# Mutations in a minibinder against a winged helix-turn-helix protein

The binder covers a largely helical, polar surface, rich in lysine and arginine, on a winged helix-turn-helix domain-containing protein from Arcobacteraceae. All structures and binding changes described here are computed, and none was measured in the laboratory.

Target sequence: MYENENEITLTKSERNLLFLLLNNRGKKITHNQIEEFVYSGVAKTSVAIRTLIKRLRAKLPKDTIKNILDEGYYIK

Starting 90-residue binder: SKKDELKAKLDRTAADLVANINQIRAAGNKDRDDFINEAYLDALTEIDEVEEELRALPEEERDPEVEQMIRDLRAEVRRRKAAHLARIAQ

Folding the sequences together gives this model.
């Protein structure tokens, strides 16, 4: 059975990533920017960053987050 | 081969989880427990991606060894995540 908090609740990292993207709409956000803002500079692999994006996308409307090959992520 | 590729992804997921947790602990950040929880969530998501790739194959190409590795790794990650949450809760 669906529970309200599971599908809507953002984790700390997901919330911070969303904030970063929304405050920079139309601008590309890079791996390094995500490390600095979301993880306070704690090193993360590119796989871990892509996985965080995937988790956040699953909680947002379809096609909200765009990615540009080898360049990063943005929200229009 | 596709079988070897999927096994390598699962091995990498396990190795990355250990490495990420070690880096989080070494950093000493006040958000350590949250970042460790996120590392477990990342590992579970990566395992789900490998499972999706496996399920995209024709049934006769779905290697039972990869299926077992997925089950075992997912269970181990869930056990470690639960232990982490229990330690935080005291």
């Amino acid at each position: 059975m669906y529970e309200n908090e599971n599908e809507i609740t953002l984790t700390k990292s997901e919330r911070n990533l969303l904030f970063l993207l929304l405050n920079n709409r139309g601008k590309k956000i890079t791996h390094n920017q995500i490390e600095e803002f979301v993880y306070s500079g704690v090193a993360k692999t590119s796989v871990a960053i892509r996985t965080l994006i995937k988790r956040l996308r699953a909680k947002l409307p379809k096609d909200t987050i765009k990615n540009i090959l080898d360049e990063g992520y943005y929200i229009k | 081969s596709k079988k070897d590729e999927l096994k390598a992804k699962l091995d990498r997921t396990a190795a990355d989880l250990v490495a990420n947790i070690n880096q989080i602990r070494a950093a000493g950040n006040k958000d350590r427990d949250d970042f460790i929880n996120e590392a477990y969530l990342d590992a579970l998501t990566e395992i789900d991606e490998v499972e999706e790739e496996l399920r995209a194959l024709p049934e006769e190409e779905r290697d039972p060894e990869v299926e077992q590795m997925i089950r075992d790794l997912r269970a181990e990650v869930r056990r470690r995540k639960a232990a982490h949450l229990a330690r935080i809760a005291q």

Initially, the binder's second helix lies against target T11, S13, Y39, T51, K54 and R55. Binder D34 in that helix and D31 in the preceding loop both pair with target K12.

Round 1. The A27Q, F35Y, E38R variant is predicted to be a much weaker binder than the starting design, and it has no reliable pose. Binder A27 grazed target V42, F35 rested against Y39, and E38 formed hydrogen bonds with T11 and S13 and a salt bridge with R55. Arginine at 38 could repel target R55, although the three effects cannot be separated.

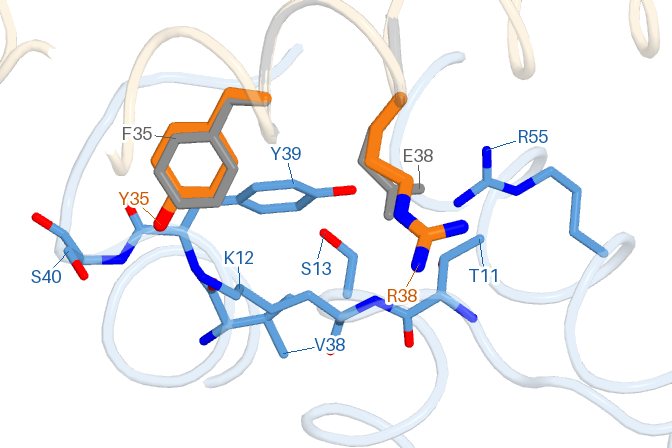
E38R and F35Y overlaid on the earlier pose near target T11, S13, Y39 and R55, with old side chains gray, new ones orange and target residues blue. Here and below, any dashes link polar atoms that lie close in one sampled model; a bond that most other predictions lack is treated as absent in the text.

Round 2. With R12K, R32D and L41Y, predicted affinity is lower than that of the starting design. Binder R12 (first helix) and R32 (second helix) had no stable target contacts, while L41 lay against target R55. The variant's placement is uncertain, and the contacts do not identify a cause.

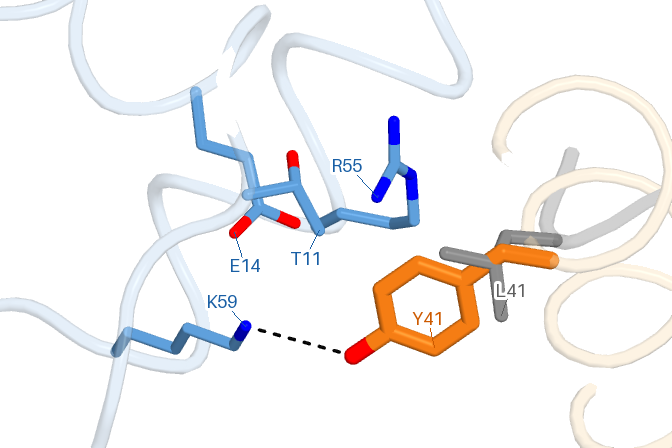
L41Y near target T11, E14, R55 and K59.

Round 3. With E38D, the modelled interaction keeps about the same strength, and the mutation is not retained. The shorter acid preserves the salt bridge to target R55 and a hydrogen bond to S13 but no longer reaches T11. Binder K30 also approaches the like-charged target K12. Keeping the carboxylate may be what makes the shortening tolerable.

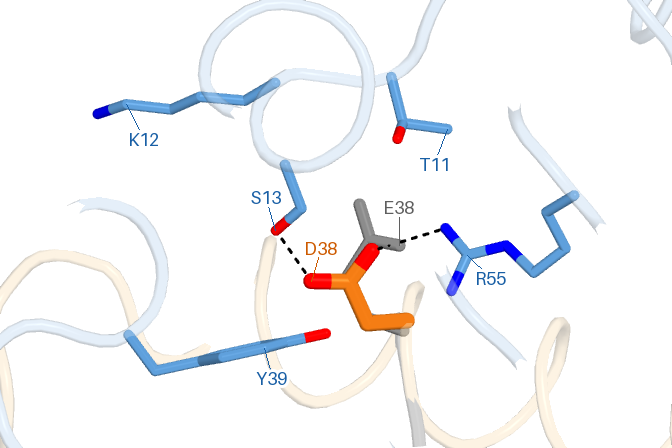
E38D near target T11, S13 and R55.

Round 4. Following D16T, E38Q and E49D, the binder is predicted to bind far less tightly, with no dependable pose. Binder D16, in the first helix, only brushed target T45. The other two mutations alter salt bridges, removing the charge opposite target R55 and shortening the acid opposite K54, and either could contribute.

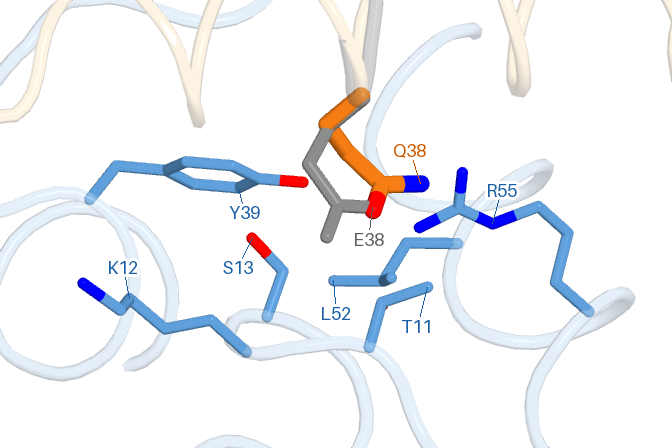
E38Q overlaid on the earlier pose near target T11, S13 and R55.

Round 5. Given D34Y, the variant is expected to fall short of the starting design in binding. The aspartate lay against target K12 and formed a salt bridge with it. A bulky, neutral tyrosine cannot replace that charge pair, which may explain why the pose becomes uncertain.

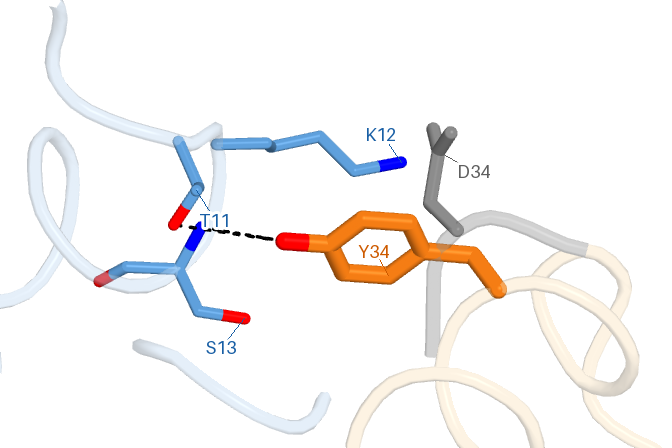
D34Y near target T11, K12 and S13.

Round 6. The R12E, E38D, L41Y variant is predicted to engage the target far more strongly and becomes the best design so far. In the second helix, binder D38 keeps the bridge to target R55 and hydrogen-bonds to S13 and Y39, while Y41 covers T11 as well as R55. The first helix also joins in: binder E12 touches target V47, and D16 and N20 hydrogen-bond to target T45. Binder T45 loses its contact with target K54.

E38D alone changed little and L41Y appeared in a variant with lower predicted affinity, so no single mutation can be credited. Replacing arginine with glutamate may suit this basic surface, but that change is not tested alone.

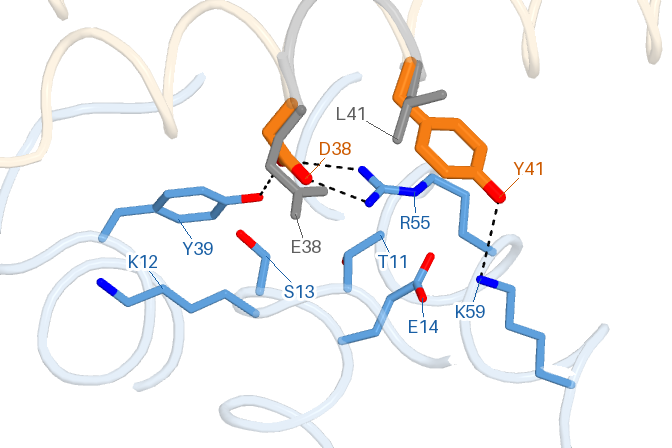
E38D and L41Y near target T11, S13, Y39 and R55.

Round 7. The D42Q variant is a much weaker predicted binder than the best design so far and lacks a settled pose. Binder D42, in the second helix, sat against target T51 and gave R55 a second acidic partner. The longer, neutral glutamine cannot form that salt bridge, suggesting that D38 alone is insufficient.

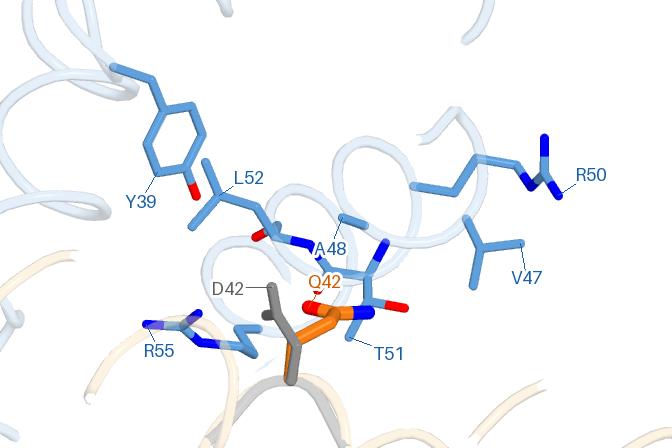
D42Q overlaid on the earlier pose near target T51 and R55.

Round 8. For N29Q, D34Q and Y41H, computed affinity is much lower, and no clear binding arrangement emerges. Binder loop residue N29 only skimmed target S40 and V42. Likelier causes are the loss of the D34 charge opposite target K12, as in round 5, and the smaller ring at 41 over T11 and R55.

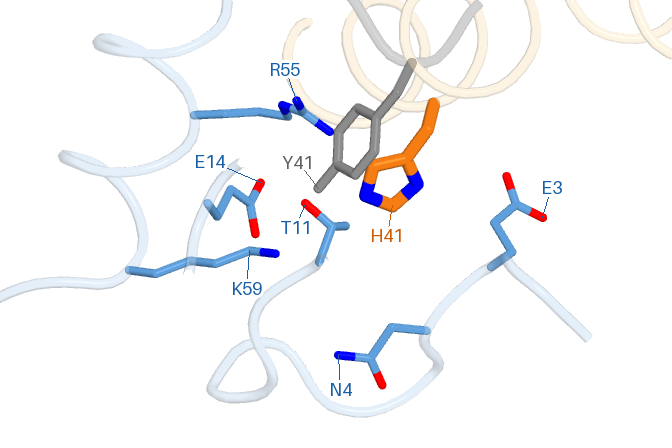
Y41H near target T11, E14 and R55.

Round 9. With D31W, D38L and Y41Q, the modelled interaction loses much of its strength and has no reliable geometry. Hydrophobic side chains replace the acids that paired with target K12 and R55, and the ring covering T11 and R55 disappears. Any of these changes could contribute.

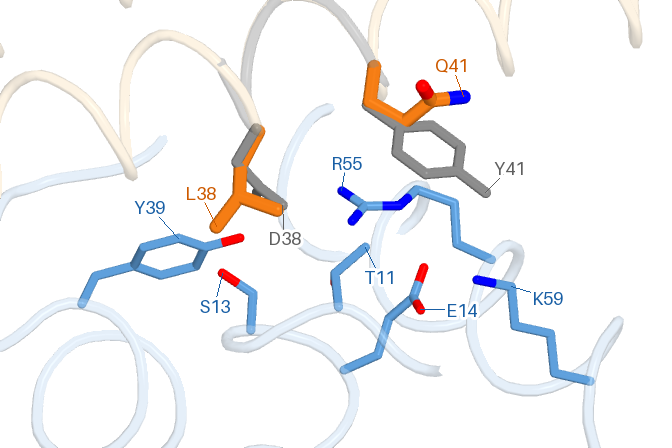
D38L and Y41Q overlaid on the earlier pose near target T11, S13, Y39 and R55.

Round 10. Following A19Q, the binder is predicted to bind more tightly, and the mutation joins those from round 6 in the best design so far. The alanine, in the first helix, scarcely reached the target's loop residue T45, whereas glutamine packs against it. The longer polar side chain probably fills space beside the contacts made by binder D16 and N20.

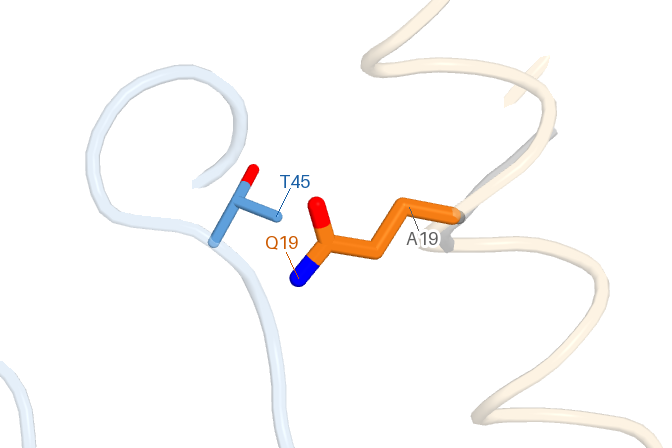
A19Q beside target T45.

Round 11. Given D16L, D38S and Y41I, the variant is expected to bind far less well than the best design so far. Leucine cannot reproduce the D16 hydrogen bond to target T45, serine offers R55 no charge, and isoleucine lacks the broad face of tyrosine. Without a trustworthy pose, the loss cannot be apportioned.

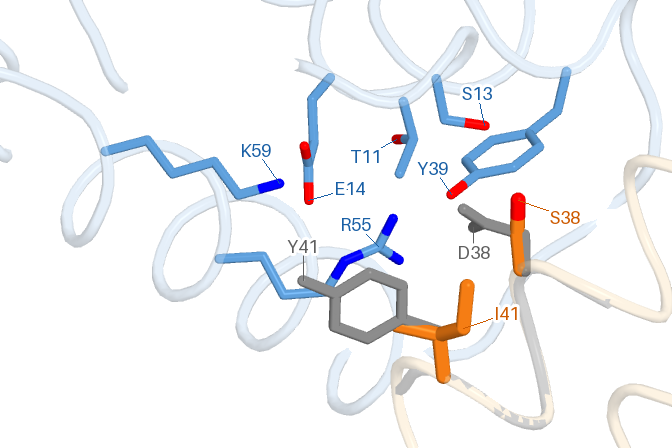
D38S and Y41I overlaid on the earlier pose near target T11, S13, Y39 and R55.

Round 12. The E49N variant is predicted to engage the target less strongly. Binder E49, late in the second helix, lay along target K54 and formed a salt bridge, while the shorter, neutral asparagine makes only marginal contact. Binder E46 now pairs with K54 and N29 packs against target V42, but these gains apparently do not compensate.

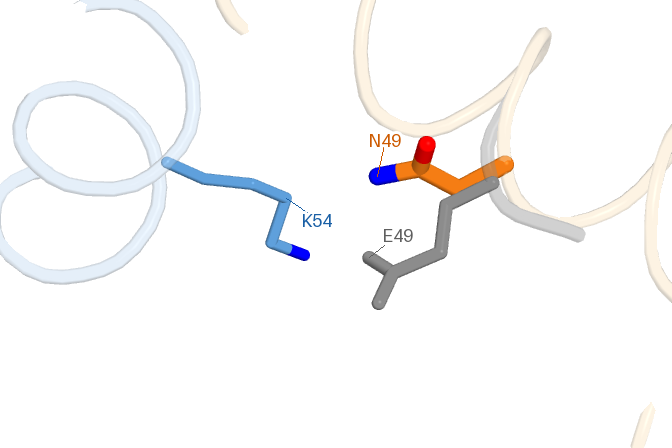
E49N beside target K54.

Round 13. The Q23N, D31N, D42Q variant is a far weaker binder in the prediction, with an unresolved pose. Binder Q23, in the first helix, hydrogen-bonded to the backbone of target A43, which asparagine may not reach. The other mutations neutralize partners of target K12 and R55. D42Q alone already caused a large predicted loss, so little can be concluded about the others.

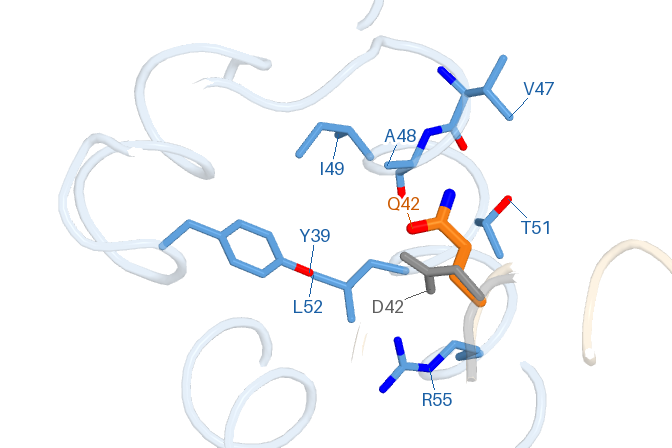
D42Q overlaid on the earlier pose near target T51 and R55.

Round 14. With D38N, predicted affinity is much lower and the binder has no well-defined position. Asparagine is close to aspartate in size and could still hydrogen-bond to target S13 and Y39, but it cannot form the salt bridge to R55. Together with round 3, this suggests that charge matters more here than length.

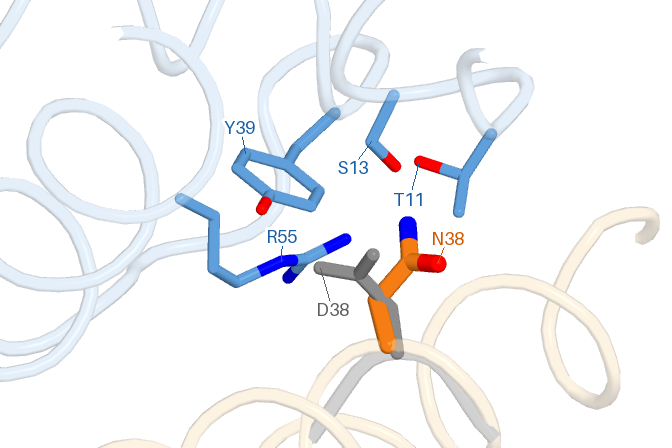
D38N overlaid on the earlier pose near target S13, Y39 and R55.

Round 15. With D31I, the computed interaction weakens sharply, and the pose is doubtful. Isoleucine removes the binder loop's salt bridge to target K12. The result suggests that this lysine needs its partner at 31 even with D34 present, although a branched hydrophobic residue might also disturb the loop.

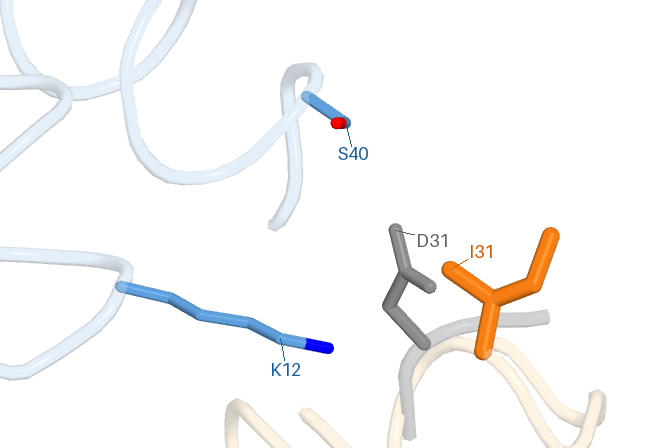
D31I near target K12 and S40.

Round 16. Following N20Y, D38V and D42S, the binder is expected to bind far less tightly, and it cannot be placed reliably. Binder N20 hydrogen-bonded to both the backbone and side chain of target T45, an arrangement tyrosine is unlikely to match. Target R55 also loses both acidic partners, which could suffice given rounds 7 and 14.

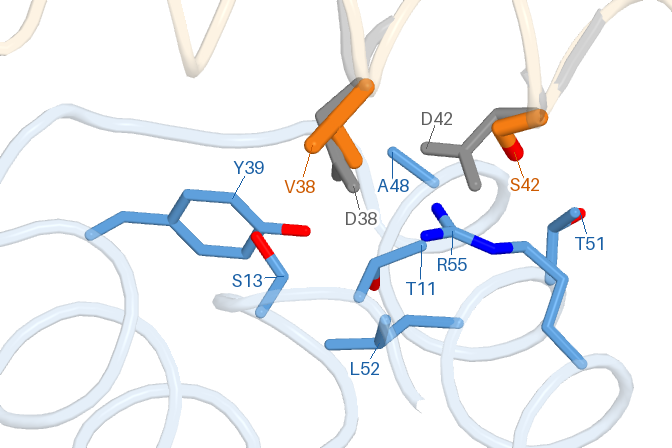
D38V and D42S overlaid on the earlier pose near target S13, Y39, T51 and R55.

Round 17. Given D16E, D42Q and E49K, predicted binding falls far short of the best design so far, with no credible pose. The acid facing target T45 and V47 is lengthened, and a positive charge is placed opposite target K54. Both may be unfavorable, but D42Q again obscures their effects.

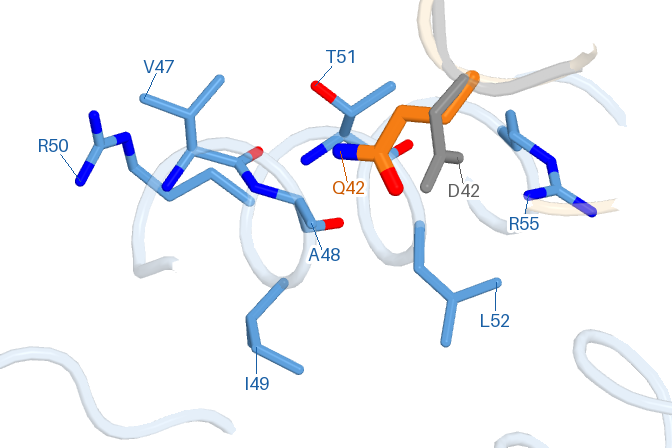
D42Q overlaid on the earlier pose near target T51 and R55.

Round 18. The Q23E variant is predicted to engage the target much less strongly, and its placement is uncertain. Binder Q23 packed against target A43 and hydrogen-bonded to its backbone. Glutamate has a similar shape but lacks the amide donor, so it may leave a negative charge facing a backbone carbonyl.

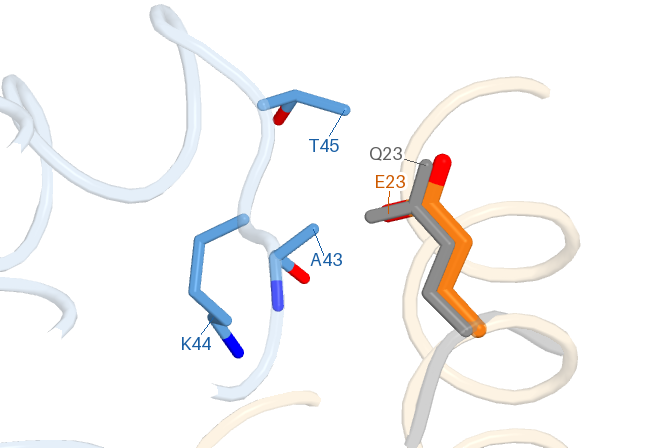
Q23E overlaid on the earlier pose near target A43, K44 and T45.

The best design overall comes from round 10 and carries R12E, A19Q, E38D and L41Y. It has a confidently modelled interface and is predicted to bind far better than the starting design.

Final sequence: SKKDELKAKLDETAADLVQNINQIRAAGNKDRDDFINDAYYDALTEIDEVEEELRALPEEERDPEVEQMIRDLRAEVRRRKAAHLARIAQ

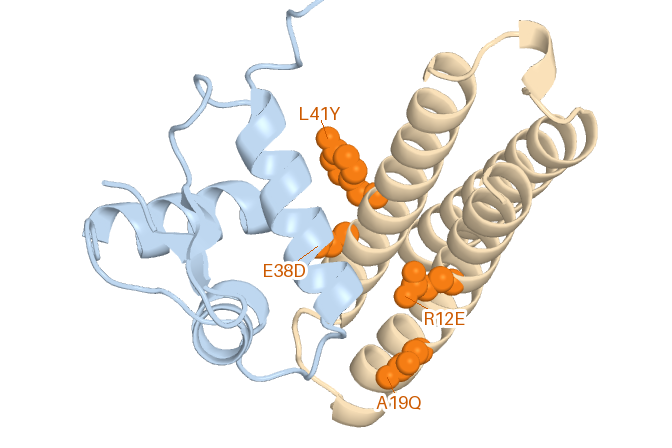
The final complex, with the target pale blue, the binder pale orange and side chains that differ from the start as orange spheres.

The predictions favor acids placed opposite the target's basic residues: binder D38 and D42 at R55, D31 at K12, and E49 at K54. D34 also appears worth keeping, although it makes no steady contact in the final model. Binder F35 covers target Y39 and V42, Y41 covers T11 and R55, and binder T45 and E46 meet T51. Y41 and E12 are supported only as part of a combination.

Along the target loop from V42 to T45, the predictions favor a mostly polar first helix. Binder D16 and N20 hydrogen-bond to target T45, Q19 adds packing there, and Q23 bonds to the A43 backbone. The changes to avoid are neutral or hydrophobic replacements for the paired acids, even similarly sized amides, and an acid in place of the glutamine at binder position 23.